Engineer: What surface does this nanobody cover on its target, a CENP-V/GFA domain-containing protein from Pseudoalteromonas?

Target: MTTVKTGSCACGEFNYEVSGDPMGLAICHCTACKKRTGSAFGMGCFFPKENLKLQGEYKEYTRIADSERSVTHRFCTKCGTTIMWTAQAMPNGIAVAGGSFDDPNWITPPLHAWGSKALPWFQFPEGVNVFAENPNKKVVLKQE

Starting nanobody: EVQLVESGGGLVQAGGSLRLSCVASGITLNSFFVAWYRQPPGNERDWVATIYFDVTYHADSVKGRFTVSRDNAKNTLYLQMNSLEPEDTATYYCWDLEKNIWGQGTLVTVSS

Co-folded model of the target and the binder:
């Protein structure tokens, strides 16, 4: 009945099992997500904290977002890969980096936040919801 | 003043059904991310269900029994609870991400 998904950092030392459905899925094109990933965007899979079983050593880094709410990254002490973060704005939840799953093919993000900051070559899939900024400001960008 | 007001709680026998409502006043409910949480007596608040734009998610403990929905015209979030069990006894809260506000809660008591 309960689906279990697994994933890890690049070296495998910091790893997890997560059960159940996510609380939410999103791709975010904001500058903080780009810096966190070193990539074009971030992909967050949010789960209840109690649905996660963790193994391995990790270190935390806490930053204050523009909203004055904290975000705490968790990264592997051996290889440095950040695969999780918590946010003050998401009670009882933890985000798992979508690319850290052993099989990420189940991830079908229904929305993109900060679409106005998407890199110029990025094209949004048809049917996804795109917000210019945070999703709580609903501005649906037309897809070209 | 911005408020979320939950209603529809009460005493119900196991196997029964209840429908909770959460009405927003002072703002339009955020169509992006609204959720139900519950706090069993003596415990922390647990996530129950989310409406995430036009997609819904449910916690495993309630999947198949509870259904979250909303009516934007009535500025209301709903939680249909079927096949209730004593373990569902809790104060149920709605939550809006945009304003980061909680309602006052509505108590659901499920007797065996």
């Amino acid at each position: 009945m309960t689906t279990v998904k697994t994933g890890s950092c690049a070296c495998g030392e910091f790893n997890y099992e997560v059960s159940g459905d996510p609380m939410g899925l999103a791709i975010c094109h904001c500058t903080a997500c780009k810096k966190r990933t070193g990539s074009a965007f971030g992909m967050g899979c949010f789960f209840p904290k109690e649905n996660l079983k963790l193994q391995g050593e990790y270190k935390e880094y806490t930053r204050i977002a523009d909203s004055e709410r904290s975000v705490t990254h968790r990264f592997c002490t051996k290889c440095g890969t950040t695969i999780m973060w918590t946010a003050q704005a998401m009670p009882n939840g933890i985000a798992v980096a979508g690319g850290s799953f052993d099989d990420p093919n189940w991830i079908t993000p229904p929305l993109h936040a900060w679409g106005s900051k998407a890199l110029p070559w990025f094209q949004f899939p048809e049917g996804v919801n795109v917000f210019a900024e945070n999703p709580n400001k609903k501005v649906v960008l037309k897809q070209e | 003043e911005v408020q979320l007001v939950e209603s529809g709680g009460g005493l119900v026998q196991a196997g029964g059904s209840l429908r909770l409502s959460c009405v927003a006043s002072g703002i339009t409910l955020n169509s992006f991310f609204v959720a139900w949480y519950r706090q069993p007596p003596g415990n922390e608040r647990d996530w129950v269900a989310t409406i995430y734009f036009d997609v819904t998610y449910h916690a495993d403990s309630v999947k198949g029994r509870f259904t979250v929905s909303r009516d934007n015209a009535k500025n209301t979030l709903y939680l249909q609870m079927n096949s209730l069990e004593p373990e569902d006894t809790a104060t149920y809260y709605c939550w809006d991400l945009e304003k980061n506000i909680w309602g006052q809660g509505t108590l659901v008591t499920v007797s065996s």

Analyst: It covers several strands and adjoining loops: the target's D21 to G24 stretch, A89 to P91, and nonpolar P110, L111 and F131, along with R69, P135 and N136. Numbering runs sequentially along each chain, not by an antibody scheme. All structures and outcomes here are computed predictions, not measurements.

Engineer: With the start as the reference, what does S31E/N100E do?

Analyst: Predicted affinity rises, and this variant becomes the reference. In CDR3, N100 only rests against target R69, whereas the negative E100 forms a salt bridge with it and also meets target Q88. Binder W95 gains a hydrogen bond to the target's A89 backbone. Position 31 in CDR1 only grazes the target either way, so the salt bridge is the likelier cause, though the changes come together.

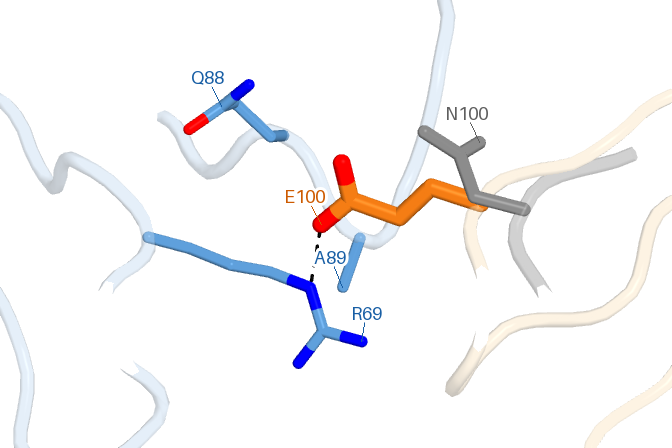
N100E is shown with the old side chain gray, the new one orange, and target R69, Q88 and A89 blue. Dashes in these pictures mark polar contacts in a single prediction; some don't hold up in repeat predictions, and the text doesn't count them.

Engineer: What about T50G/V55Y in CDR2?

Analyst: Predicted affinity falls sharply. In the reference, T50 hydrogen-bonds to the target's M23 backbone and V55 lies against target P110. Glycine removes the bonding hydroxyl and tyrosine adds bulk. Either could matter, but the variant has no reliable placement to inspect.

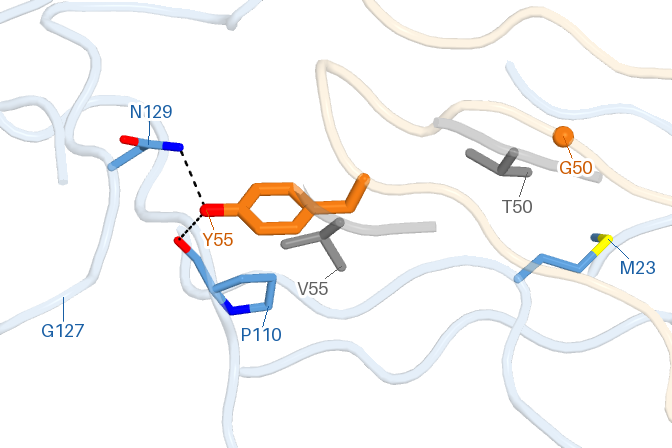
V55Y and T50G appear with target M23, P110, G127 and N129.

Engineer: And Y52L/E100N?

Analyst: The modelled interface deteriorates. In CDR2, Y52 touches target G24 and L111, while the shorter leucine reaches only L111. Restoring N100 gives up the salt bridge to target R69, and binder W95 loses its backbone bond. That fits a useful charge at 100, although leucine may share the blame.

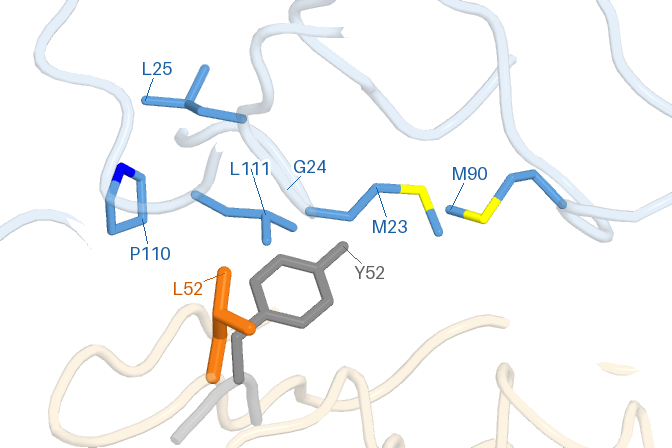
Y52L is drawn with target residues including G24 and L111.

Engineer: How does Y57D/E98N fare?

Analyst: Predicted affinity is lower, and the nanobody sits differently. The CDR2 ring of Y57 covers target P22 through L25, whereas the small, charged aspartate bonds to target N136 instead. In CDR3, E98 has a salt bridge and backbone hydrogen bond to target R69 and touches N136, but N98 holds no lasting contact. The shifted pose makes the two effects hard to separate.

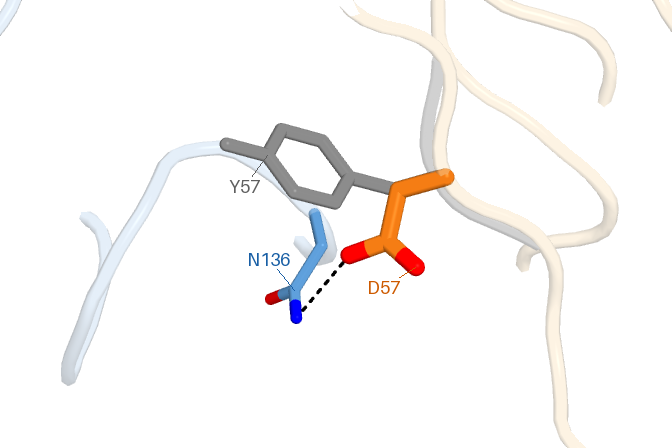
Y57D is shown with target N136, the old binder laid onto the new pose.

Engineer: What happens with F53L/V55W?

Analyst: There is a large decrease in predicted affinity, and no dependable pose. These CDR2 positions otherwise put F53 against target N129 and F131, and V55 against P110. As with the earlier tyrosine, a big ring at 55 may not fit, but neither variant isolates it.

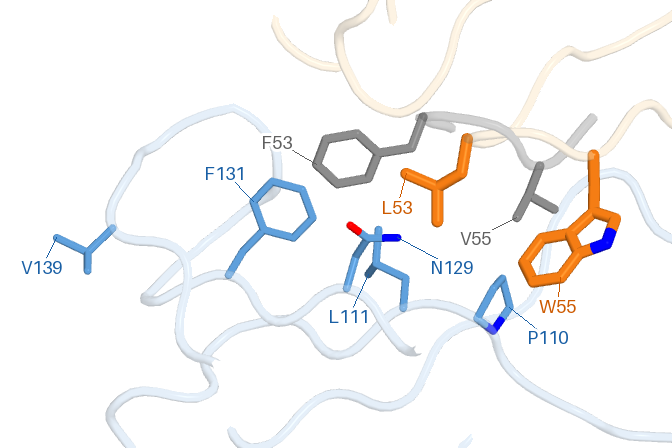
F53L and V55W appear with target residues including P110, N129 and F131.

Engineer: And Y52D/F53G, in the same loop?

Analyst: Predicted affinity increases, so both changes are carried forward. D52 trades tyrosine's packing on target G24 and L111 for a hydrogen bond to N129, while G53 loses target F131 and just brushes N129. Elsewhere, binder W47 gains contact with target P22, binder W95 meets target M90 but loses its A89 bond, and the binder's H58 backbone bonds to target D21. Shedding two rings may let the nanobody settle more comfortably.

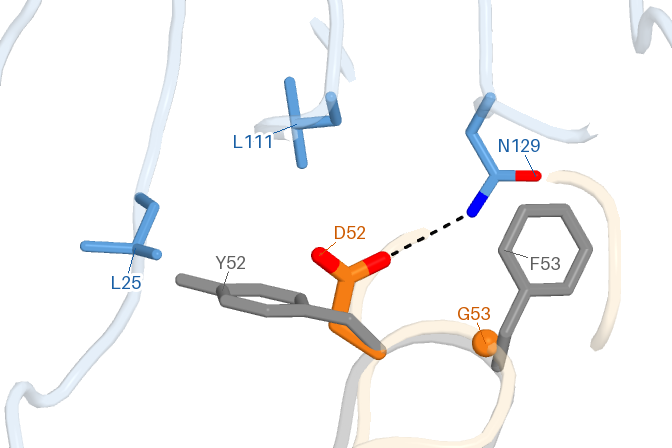
Y52D and F53G are shown with target L25, L111 and N129, the old binder laid onto the new pose.

Engineer: What does T50I/Y57L give?

Analyst: The modelled interface deteriorates badly, leaving no trustworthy placement. Isoleucine cannot make T50's hydrogen bond to target M23, and leucine lacks the flat face that Y57 lays over target D21, P22, G24 and L25. Both plausibly disturb the hold on this one stretch.

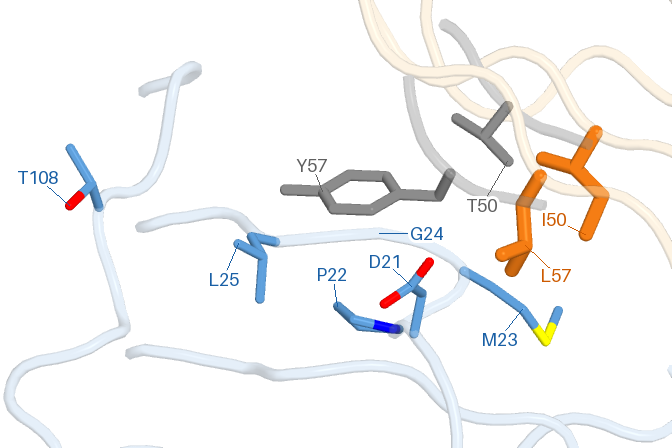
Y57L and T50I are drawn with target D21 through L25 and T108.

Engineer: How does Y57D/E98N behave on this reference?

Analyst: Here predicted affinity is far lower. The changes remove Y57's ring from that stretch and alter E98, which touches target N136. No credible pose emerges, so lost aromatic packing is only a plausible explanation.

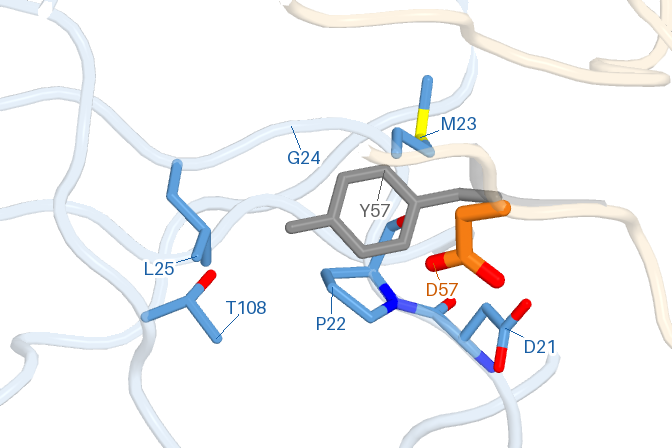
Y57D appears with target D21 through L25, the variant laid onto the earlier design's pose.

Engineer: And F32L/Y57F?

Analyst: Predicted affinity is about level, and the reference stays. In CDR1, F32 only skims target F131 and P135, so leucine's lack of stable contact probably costs little. F57 covers the same residues as tyrosine, suggesting that the ring suffices in this setting. Binder V55 also picks up target P110.

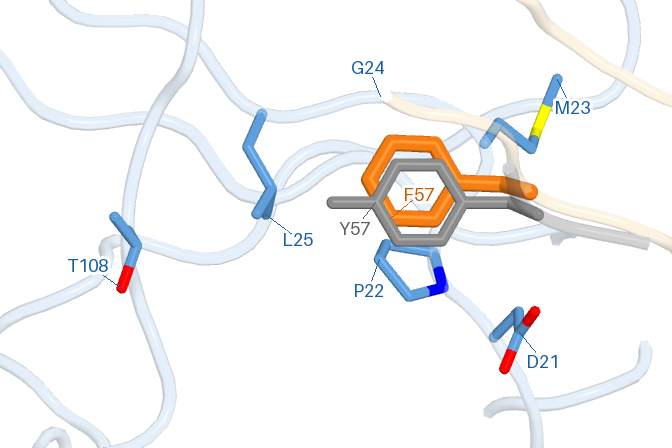
Y57F is shown with target D21 through L25 and T108.

Engineer: What comes of D52I/E98N?

Analyst: The modelled interface improves, making this the reference. I52 exchanges the bond to target N129 for packing on P110 and L111, natural partners for a nonpolar side chain. Where E98 simply touched target N136, N98 lies against P135 and N136 and hydrogen-bonds to their backbone. Its amide can donate hydrogen bonds, as a carboxylate cannot. Binder Y57 and H58 lose their contacts with target D21. Either change could drive the gain, and N98's earlier poor showings may reflect its partner, Y57D.

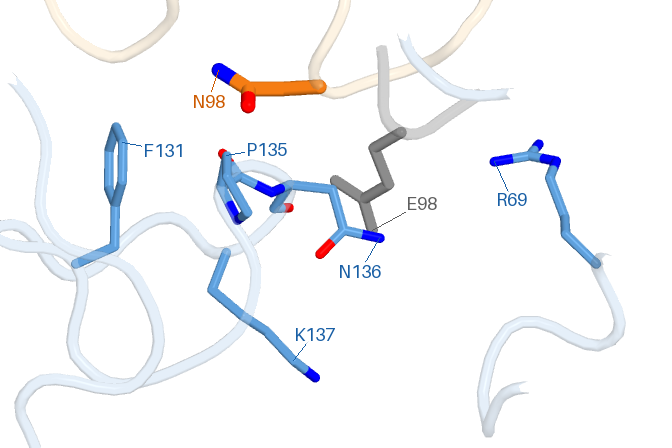
E98N is drawn with target residues including R69, P135 and N136.

Engineer: What about Y57F/N98K?

Analyst: Predicted affinity decreases. The long lysine still touches target N136 but loses asparagine's backbone bonds. F57 keeps target P22 and L25 while losing M23 and G24, and binder K63 no longer rests on target D21. Since Y57F was tolerated before, lysine is the stronger suspect, though phenylalanine covers less here.

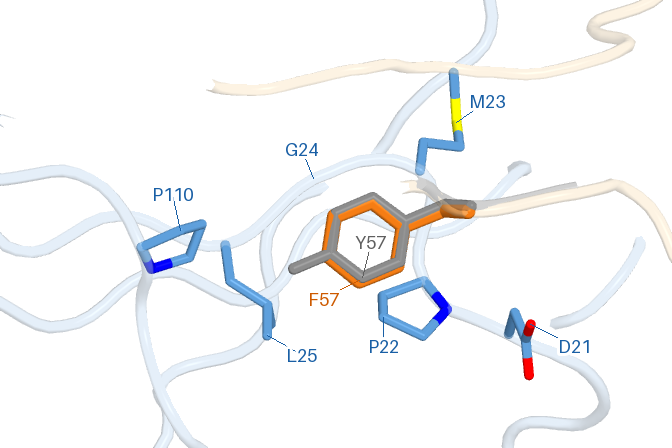
Y57F appears with target D21 through L25 and P110.

Engineer: And F32L/Y57S?

Analyst: This pair lowers predicted affinity. S57 touches target D21 and bonds to the P22 backbone, but cannot span P22 through L25 as the ring does. Binder position 32 moves from target N136 to L111, binder T50 gains packing on target M23, and binder K63 loses packing on target D21. F32L was tolerated alongside F57, which points toward the missing ring.

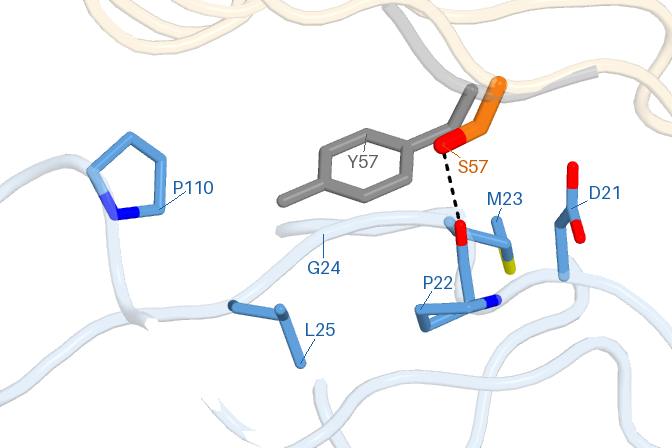
Y57S is shown with target D21 through L25 and P110.

Engineer: How does T50Y/Y57F compare?

Analyst: Predicted affinity falls steeply, with no convincing pose. Position 57 keeps a ring, but the small threonine bonded to the target's M23 backbone becomes a bulky tyrosine. Crowding or loss of that bond could explain it, consistent with the glycine and isoleucine variants.

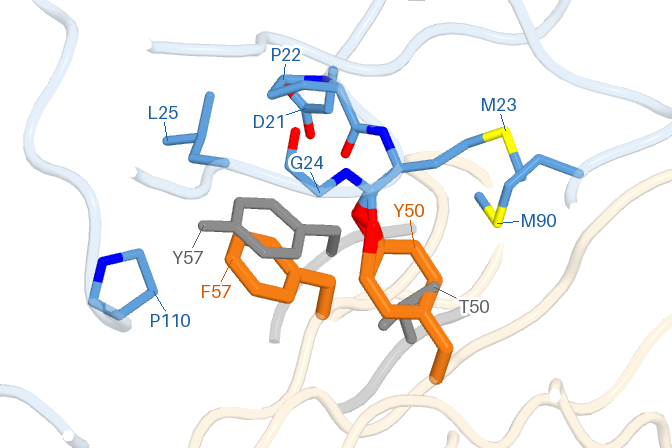
Y57F and T50Y are drawn with target D21 through L25, M90 and P110.

Engineer: What does F32W/W95F do?

Analyst: Predicted affinity is essentially unchanged, so neither change is kept. Binder position 32 switches from target N136 to F131. In CDR3, F95 retains tryptophan's packing on target P91 but lacks the ring NH to bond to A89. Binder F33, T50 and H58 gain contacts with target G24, M23 and D21 respectively, while binder K63 loses packing on D21. The gains and losses may cancel.

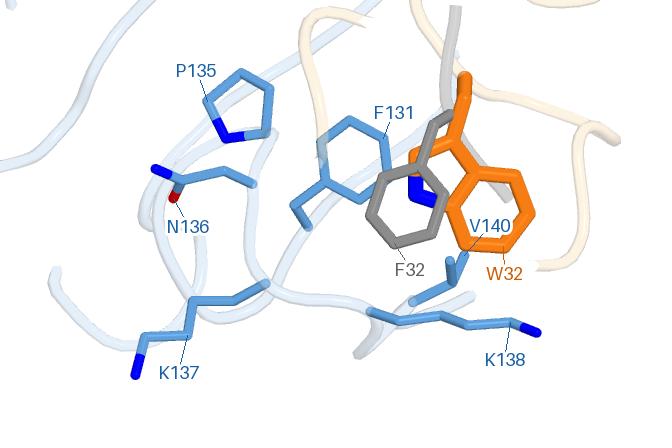
F32W appears with target residues including F131, P135 and N136.

Engineer: And E31V/F33Y in CDR1?

Analyst: Predicted affinity is much lower. E31 only grazes target F131 and K138, F33 sits against target L111, and neither replacement keeps a stable contact. Packing on target D21 passes from binder K63 to Y57. An added hydroxyl may suit the nonpolar site poorly, but the contacts don't fully explain so large a drop.

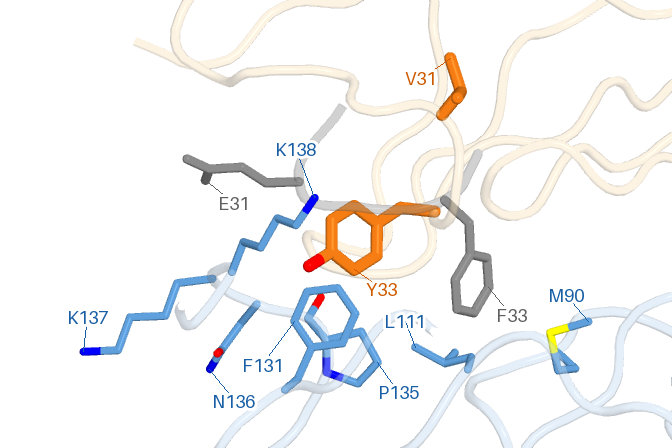
F33Y and E31V are shown with target residues including L111, F131 and K138.

Engineer: Which design is best overall?

Analyst: The one carrying S31E/Y52I/F53G/E98N/N100E relative to the start. Its predicted affinity is far higher than the start's, with moderate confidence in the modelled interface.

Its sequence: EVQLVESGGGLVQAGGSLRLSCVASGITLNEFFVAWYRQPPGNERDWVATIIGDVTYHADSVKGRFTVSRDNAKNTLYLQMNSLEPEDTATYYCWDLNKEIWGQGTLVTVSS

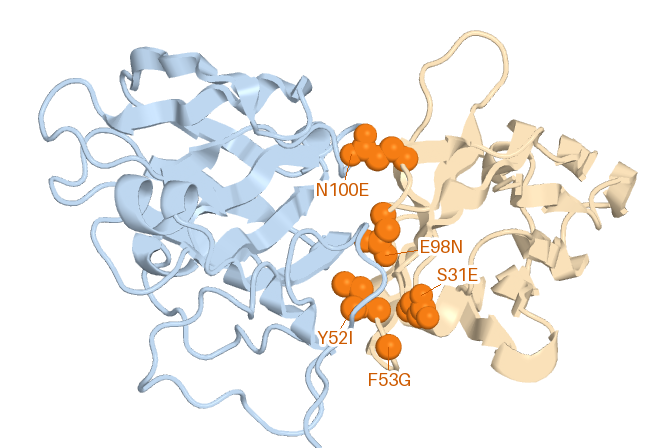
The whole final complex shows the target in pale blue, the binder in pale orange, and side chains that differ from the start as orange spheres.

Engineer: So what does this target want from a binder?

Analyst: The predictions favor a small hydrogen-bonding threonine at binder position 50 and an aromatic ring at 57 along target P22 to L25, supported by framework W47 and a salt bridge from K63 to target D21. Target P110 and L111 suit the binder's nonpolar F33, I52 and V55, while target P91 is met by the rings of binder Y37, W95 and W102. Among polar contacts, they favor an amide at 98 for the target's P135 and N136 backbone, and an acid at 100 for target R69. Binder position 32 appears tolerant, and 53 needs no ring.

They disfavor variants that replace T50, put a non-aromatic residue at 57, add a large ring at 55, or carry tyrosine at 33 or lysine at 98. Because every variant pairs two changes, these preferences for single positions remain inferences.